# An antibody Fv against ribosomal protein eS17

The target was small ribosomal subunit protein eS17 from Nitrososphaerota.

Target sequence: MDRIRRISQTLLQRYPDRFTTDFEKNKEVLSELTIISSKTLRNHIAGYITKTLKTGSEEKEVIEAEAQAVQ

Starting Fv, with each chain numbered sequentially: VH: QVQLVESGGGSVQPGRSLRLSCEASGFTFGGKRMHWVRQPPGKGLEWVSSISKSGSSIAYADSVKGRFTISRDNARNSLYLQMNSLRLEDTAFYYCAKLQLSLFVDEPDLVYWGQGTLVTVSS VL: QSVLTQPPSASGTPGQRVTISCSGSSSNIVGSDIYWYQQLPGTAPKLLIYRNNERASGVPDRFSGSRSGTSASLAISGLRSEDEADYYCAADEARTIPRWVFGTGTKVTVL

In silico complex, binder last:
């Protein structure tokens, strides 16, 4: 898990505009940016990235909904 | 031993076409983003075009956009550059290259340059 | 189109330190990986520095790279006659579209 987290966080920091909330697209992007032969490791990294971005997207939607509330 | 061997250069008049080929060996060609880089004799390097490993993402320098087409055939370990509407300023050595090193790798990852093929455009 | 500007020439005597600048913009240097290539006369270029400051295998430690703001720099300490060559910075701009840009090149002369 530390290796998967470290690689994923580095890729997100270095290439913030390349990744999305779409797991299949993130697998493709990962395969273009890295040379990792283990399919299991690639899938775990892509999954971690996808989950991280989905969590961030859900937090943004909650913040925007709260900001749109008028008193 | 890694090799990138360019071919298809020559002398042509302005407005004509040429097709360059690059044959790769000694590394996993289909797993690598590839580039064409040119160098007019006695002058500096100029990036021409890049293509992602699958061919799905392509970029061109503004000076060649609309006239040149990059393509690849991963089954044949080959990279191509179709050059149409050639101009005097396209005169250069053309290199096939792998320019980048990936951030995370589990095999050797090196930079490779071919020896270049000369394209001369003159009337 | 992106441009990376280098001085056209630099010179030094053996043993001196020579520094080559590479000036760009926030769109081509900030957030990009910077590479440095050496081209000896009559040969294809070879990699010296990647990822701003990492030396390629077999490159002496007297070659060093750095980056600050919209500029990058290559330093050659302990200059030797075999360092006489052309030097190019380059940026890997593969964010959205797989683009590269080369610097204008610097001819280093050893006096």

All structures and binding effects described here were computed, and none was measured.

## The CDR-H3 contact and its flanks

The first mutant combined heavy Ser52 to Arg with light Arg51 to Lys, Ala94 to Gly and Thr96 to Ser, and ranked level with the parent, which was retained. Heavy Arg52 formed salt bridges with target Glu28 and Glu32, and light Lys51 hydrogen-bonded to target Arg14 and Tyr15. However, light position 94 lost its backbone hydrogen bond to target Arg18, and light Arg95 lay near that like charge. Gains and losses may have cancelled.

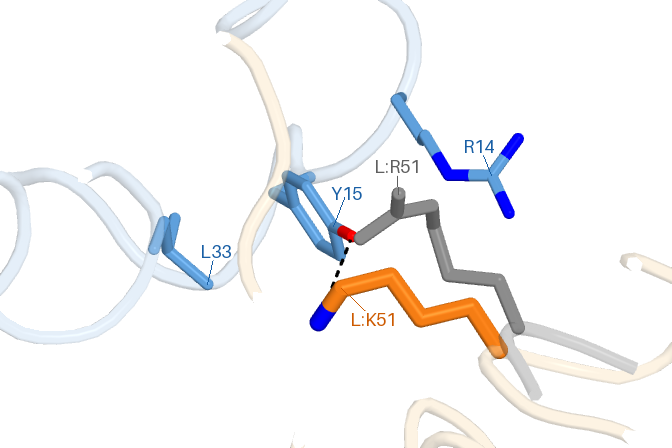
Light Arg51 to Lys near target Arg14 and Tyr15, with the old binder laid onto the new pose (old side chain gray, new orange, target blue). Each close-up shows one of several predicted models, with close polar atoms joined by dashes; a bond that most other predictions lack is treated as absent in the text.

Heavy Ser102 to Arg, with light Asp33 to Ser and Arg95 to Ile, ranked worse. The complex could not be modelled reliably, but heavy Ser102 had rested against target Thr34 and Ile35, where arginine may not fit. The light substitutions also removed the side chains that paired with target Arg14 and Asp17.

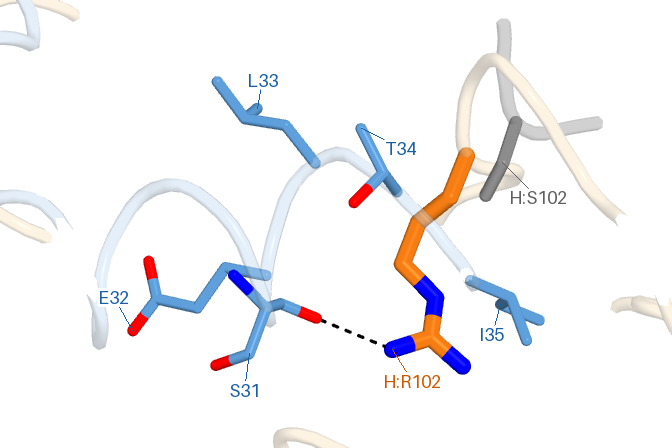
Heavy Ser102 to Arg beside target Ser31 through Ile35.

Heavy Lys53 to Val, Ser102 to Arg and Asp106 to Pro also came out behind, with an uncertain binding mode. Heavy Asp106 had hydrogen-bonded to target Ser37 and the Ile35 backbone. Proline has neither a polar side chain nor an amide hydrogen, so it probably could not replace those bonds.

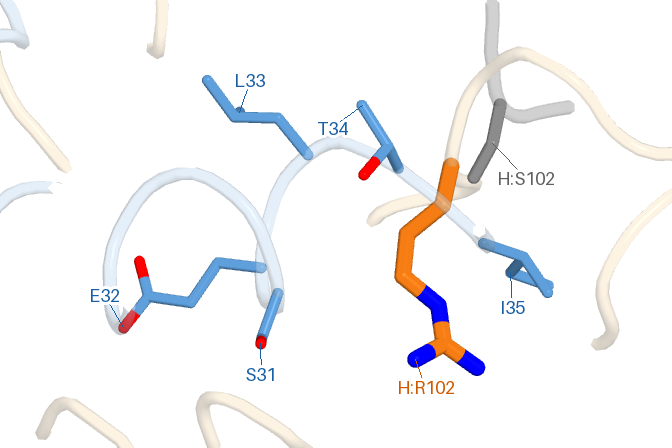
Heavy Ser102 to Arg near target Leu33, Thr34 and Ile35.

Predicted affinity was much lower for heavy Lys32 to Val, Ser52 to Asp and Ser102 to Asp, with light Arg51 to Lys. No dependable structure emerged. The aspartates may have placed charge unfavorably near target Glu32 and the hydrophobic Ile35.

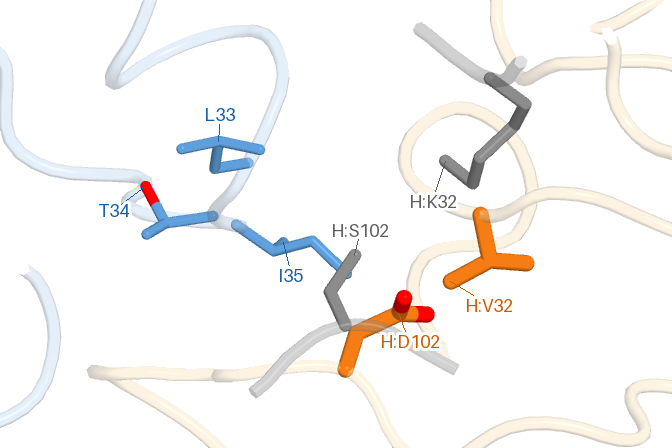
Heavy Ser102 to Asp and Lys32 to Val near target Leu33, Thr34 and Ile35.

Heavy Leu103 to Pro and Asp106 to Glu, with light Arg95 to Pro, ranked far lower. The arrangement was unresolved, but prolines could have distorted both CDR3 loops, and the longer glutamate may have overshot target Ser37.

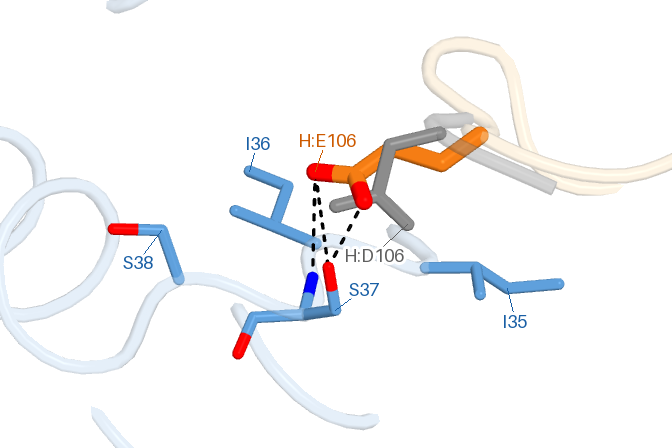
Heavy Asp106 to Glu beside target Ile35 through Ser38.

Heavy Lys32 to Val, Lys53 to Asn, Ser54 to Arg and Leu103 to Ala were together predicted to destabilize the complex. The two lysines had contacted target Ile35 and Ser31, respectively, but without a trustworthy model the cause remained unclear.

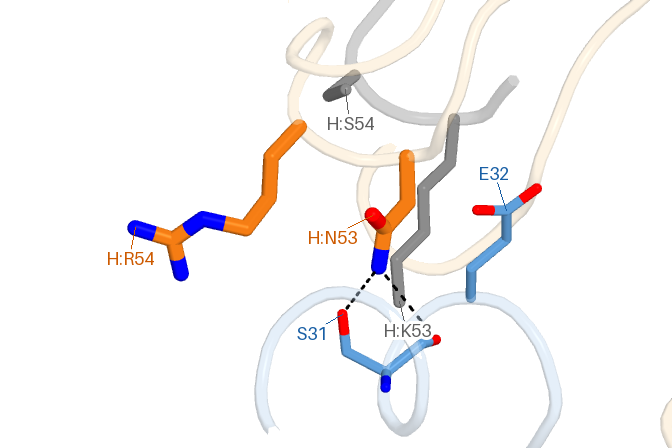
Heavy Lys53 to Asn and Ser54 to Arg near target Ser31 and Glu32.

Heavy Lys53 to Ser, Phe104 to Val and Val105 to Pro, with light Arg95 to Lys, ranked worse and could not be placed with certainty. The ring of heavy Phe104 had covered target Ile7, Thr10, Leu11 and Thr34, a surface that valine is probably too small to span.

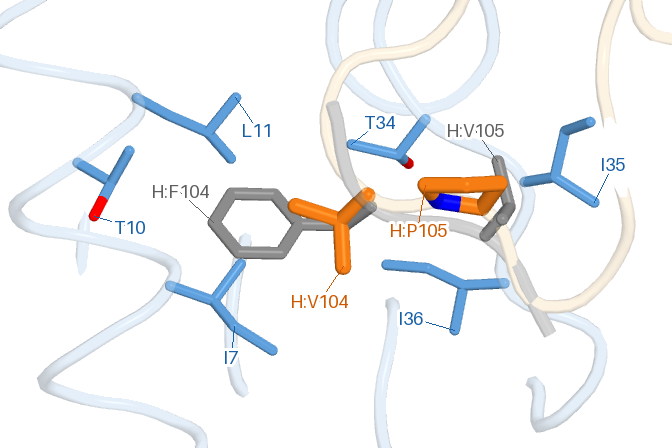
Heavy Phe104 to Val and Val105 to Pro near target Ile7, Leu11 and Ile35.

## The charged rim

Heavy Lys53 to Ser, paired this time with light Gly31 to Arg, ranked far better and became the parent. Heavy Lys53 had bonded to target Ser31 and Glu32, whereas Ser53 joined heavy Ser52 and Ser54 in hydrogen-bonding to target Glu28. Short hydroxyl side chains are well suited to surrounding a carboxylate. Light Arg31 added a salt bridge to target Asp17. These gains apparently outweighed the loss of backbone bonds from heavy Phe104 and light Ala94, although neither substitution was tested alone.

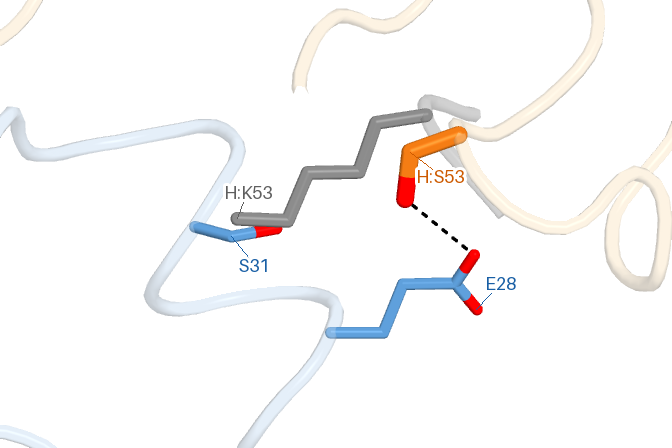
Heavy Lys53 to Ser near target Glu28 and Ser31, with the old binder laid onto the new pose.

Heavy Gly31 to Glu and Ser102 to Ala, with light Ala94 to Gln, came out ahead in the prediction and were carried forward. Heavy Ala102 extended its packing to target Leu33, and heavy Phe104 regained its backbone bond to target Ile35, suggesting that a methyl group seated the loop more snugly. Light Gln94 bonded to the target Arg14 backbone, while heavy Glu31 made little contact.

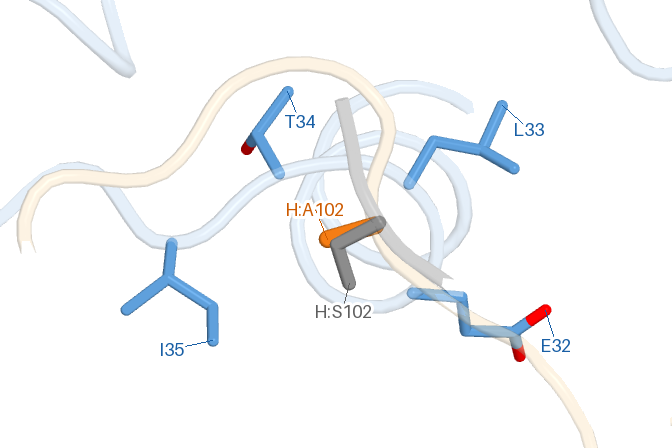
Heavy Ser102 to Ala beside target Glu32 through Ile35.

Light Arg51 to Asp and Asp92 to Trp were predicted to destabilize the complex strongly. Light Asp51 replaced a like-charge encounter with a salt bridge to target Arg14, light Trp92 only grazed target Arg18, and heavy Asp106 stopped packing against target Ile35. These contacts did not account for so large a decline.

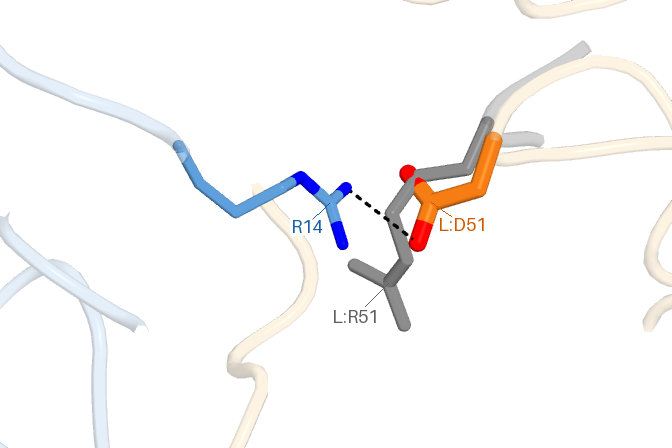
Light Arg51 to Asp beside target Arg14.

Heavy Ser52 to Arg, with light Arg95 to Met and Thr96 to Asn, ranked much lower. Heavy Arg52 gave up serine's hydrogen bond to target Glu28 and paired with target Glu32, which lost its salt bridge to heavy Arg33. Light position 96 also lost its bond to target Asp17. Arginine had been tolerated in the first mutant, so any cost probably depended on the surrounding network.

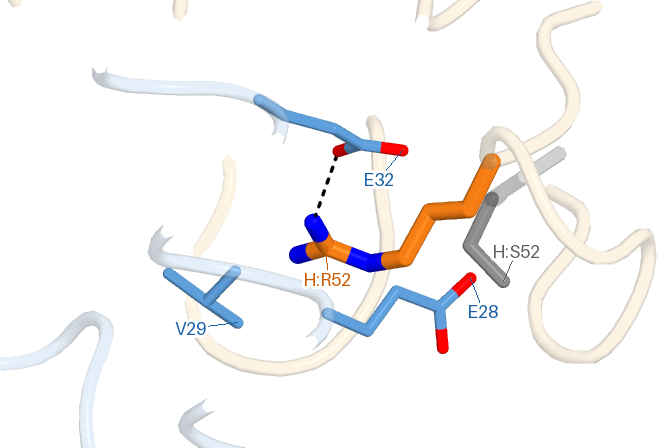
Heavy Ser52 to Arg near target Glu28 and Glu32.

## The hydrophobic patch and neighboring loops

Predicted affinity was lower with heavy Ser54 to Arg, Leu103 to Tyr and Phe104 to Leu. Heavy Tyr103 reached more of the target, but Leu104 packed only against target Leu11, giving up Ile7, Thr10 and Thr34. Heavy Arg54 also lost serine's side-chain bond to target Glu28. As with valine earlier, an aliphatic residue seemed a poor substitute for the ring.

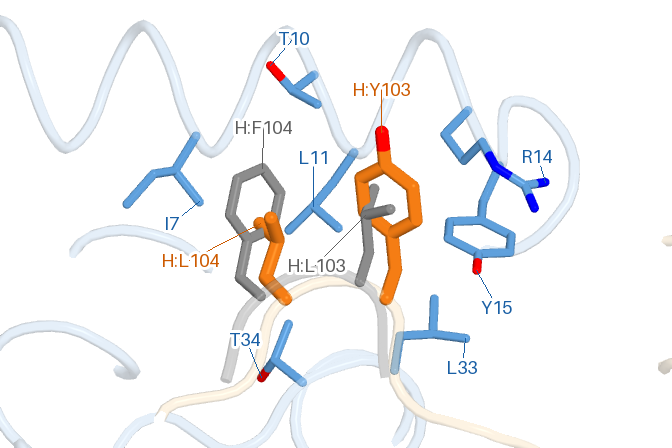
Heavy Phe104 to Leu and Leu103 to Tyr near target Ile7, Leu11, Arg14 and Tyr15.

Heavy Ser53 to Asn and Gln100 to Arg left the ranking essentially unchanged and were not kept. Heavy Asn53 bonded to target Ser31 instead of Glu28, and Arg100 to target Tyr15 and Glu32. Loss of the backbone bond between heavy Phe104 and target Ile35 may have offset these additions.

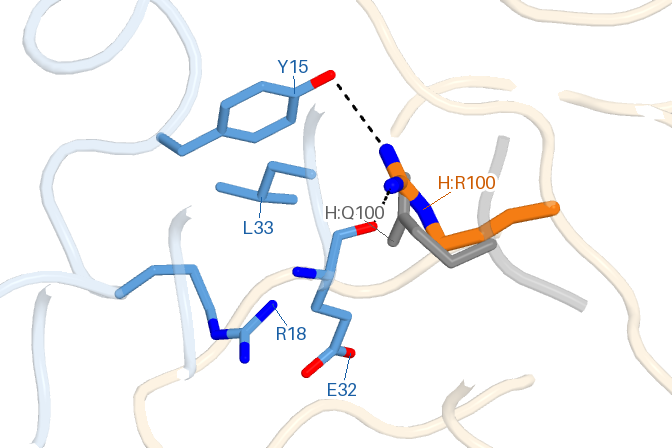
Heavy Gln100 to Arg among target Tyr15, Arg18, Glu32 and Leu33.

Light Arg31 to Tyr and Asp92 to Tyr likewise ranked alongside the parent, which stayed in place. Neither tyrosine engaged the target consistently, and the light Arg31 salt bridge to target Asp17 disappeared. That bridge was therefore either dispensable or compensated, perhaps by a new backbone bond from heavy Phe104 to target Leu33.

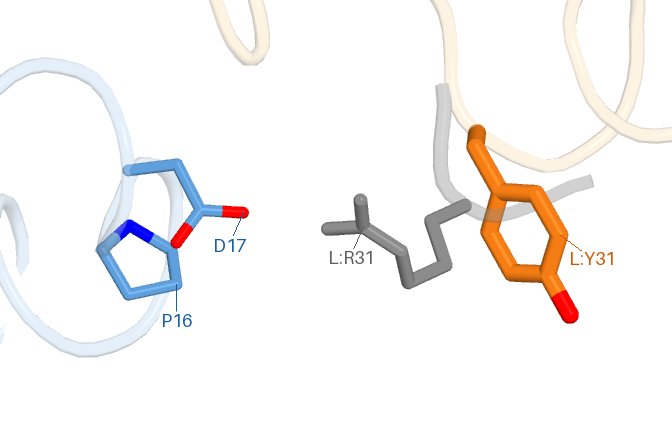
Light Arg31 to Tyr near target Pro16 and Asp17.

Heavy Ser52 to Leu, with light Asp33 to Gly, Arg51 to Glu and Thr96 to Pro, came out behind. Heavy Leu52 could not hydrogen-bond to target Glu28, and light Pro96 lost the bond to target Asp17. Light Glu51 took over the Arg14 salt bridge from Asp33, which apparently did not make up for these losses.

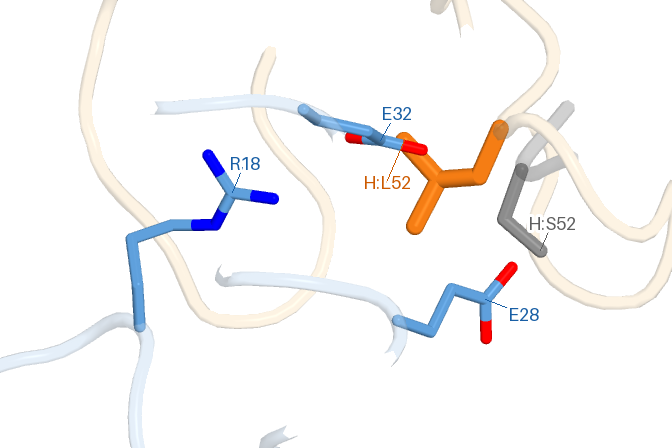
Heavy Ser52 to Leu near target Arg18, Glu28 and Glu32.

Heavy Gln100 to Thr, Leu101 to Val and Val105 to Gly, with light Ser32 to Tyr, were predicted to stabilize the complex and gave the new parent. None of the new residues made much contact. Instead, heavy Leu103 and light Gln94 packed against target Tyr15, and Gln94 switched its hydrogen bond from target Arg14 to Arg18. Smaller CDR-H3 side chains may have let their neighbors settle closer.

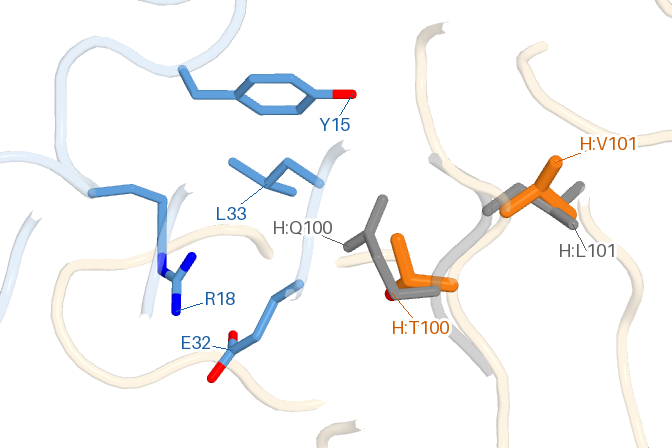
Heavy Gln100 to Thr and Leu101 to Val near target Tyr15, Arg18, Glu32 and Leu33.

Heavy Lys32 to Arg, Thr100 to Leu and Ala102 to Ser ranked lower and were discarded. Heavy Arg32 bonded to target Ser31, Leu100 packed against target Leu33, and Ser102 kept alanine's partners. Yet the backbone bond between heavy Asp106 and target Ile35 was lost as heavy Leu103 gained one there, suggesting that the loop had shifted unfavorably.

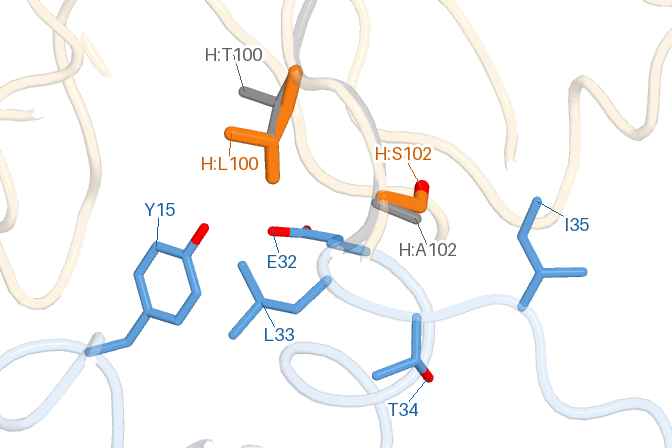
Heavy Ala102 to Ser and Thr100 to Leu near target Tyr15 and Glu32 through Ile35.

## The interface as a whole

The best design carried heavy Glu31, Ser53, Thr100, Val101, Ala102 and Gly105, with light Arg31, Tyr32 and Gln94. It ranked far above the starting Fv, and its interface was modelled with confidence.

Final sequence: VH: QVQLVESGGGSVQPGRSLRLSCEASGFTFGEKRMHWVRQPPGKGLEWVSSISSSGSSIAYADSVKGRFTISRDNARNSLYLQMNSLRLEDTAFYYCAKLTVALFGDEPDLVYWGQGTLVTVSS VL: QSVLTQPPSASGTPGQRVTISCSGSSSNIVRYDIYWYQQLPGTAPKLLIYRNNERASGVPDRFSGSRSGTSASLAISGLRSEDEADYYCAADEQRTIPRWVFGTGTKVTVL

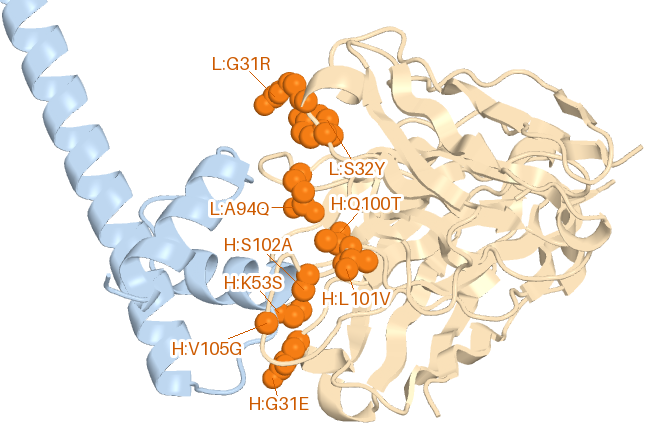
The final complex, with the target pale blue, the binder pale orange and substituted side chains as orange spheres.

Because substitutions were always combined, individual preferences remain inferences. The predictions favored a CDR-H3 that paired its backbone with target Leu33 and Ile35. This loop did best with a small nonpolar residue at heavy 102, phenylalanine at 104 against target Ile7 and Leu11, and aspartate at 106 bonding to target Ser37. Around it, the predictions favored serines at heavy 52 to 54 for target Glu28, heavy Arg33 for Glu32, light Asp33 for Arg14, and light Gln94 for Tyr15 and Arg18.

The same predictions argued against charged residues at heavy 102, smaller aliphatic replacements for heavy Phe104, new prolines in either CDR3, and acids at light 51. An added salt bridge did not by itself ensure higher predicted affinity, particularly when it displaced an existing interaction.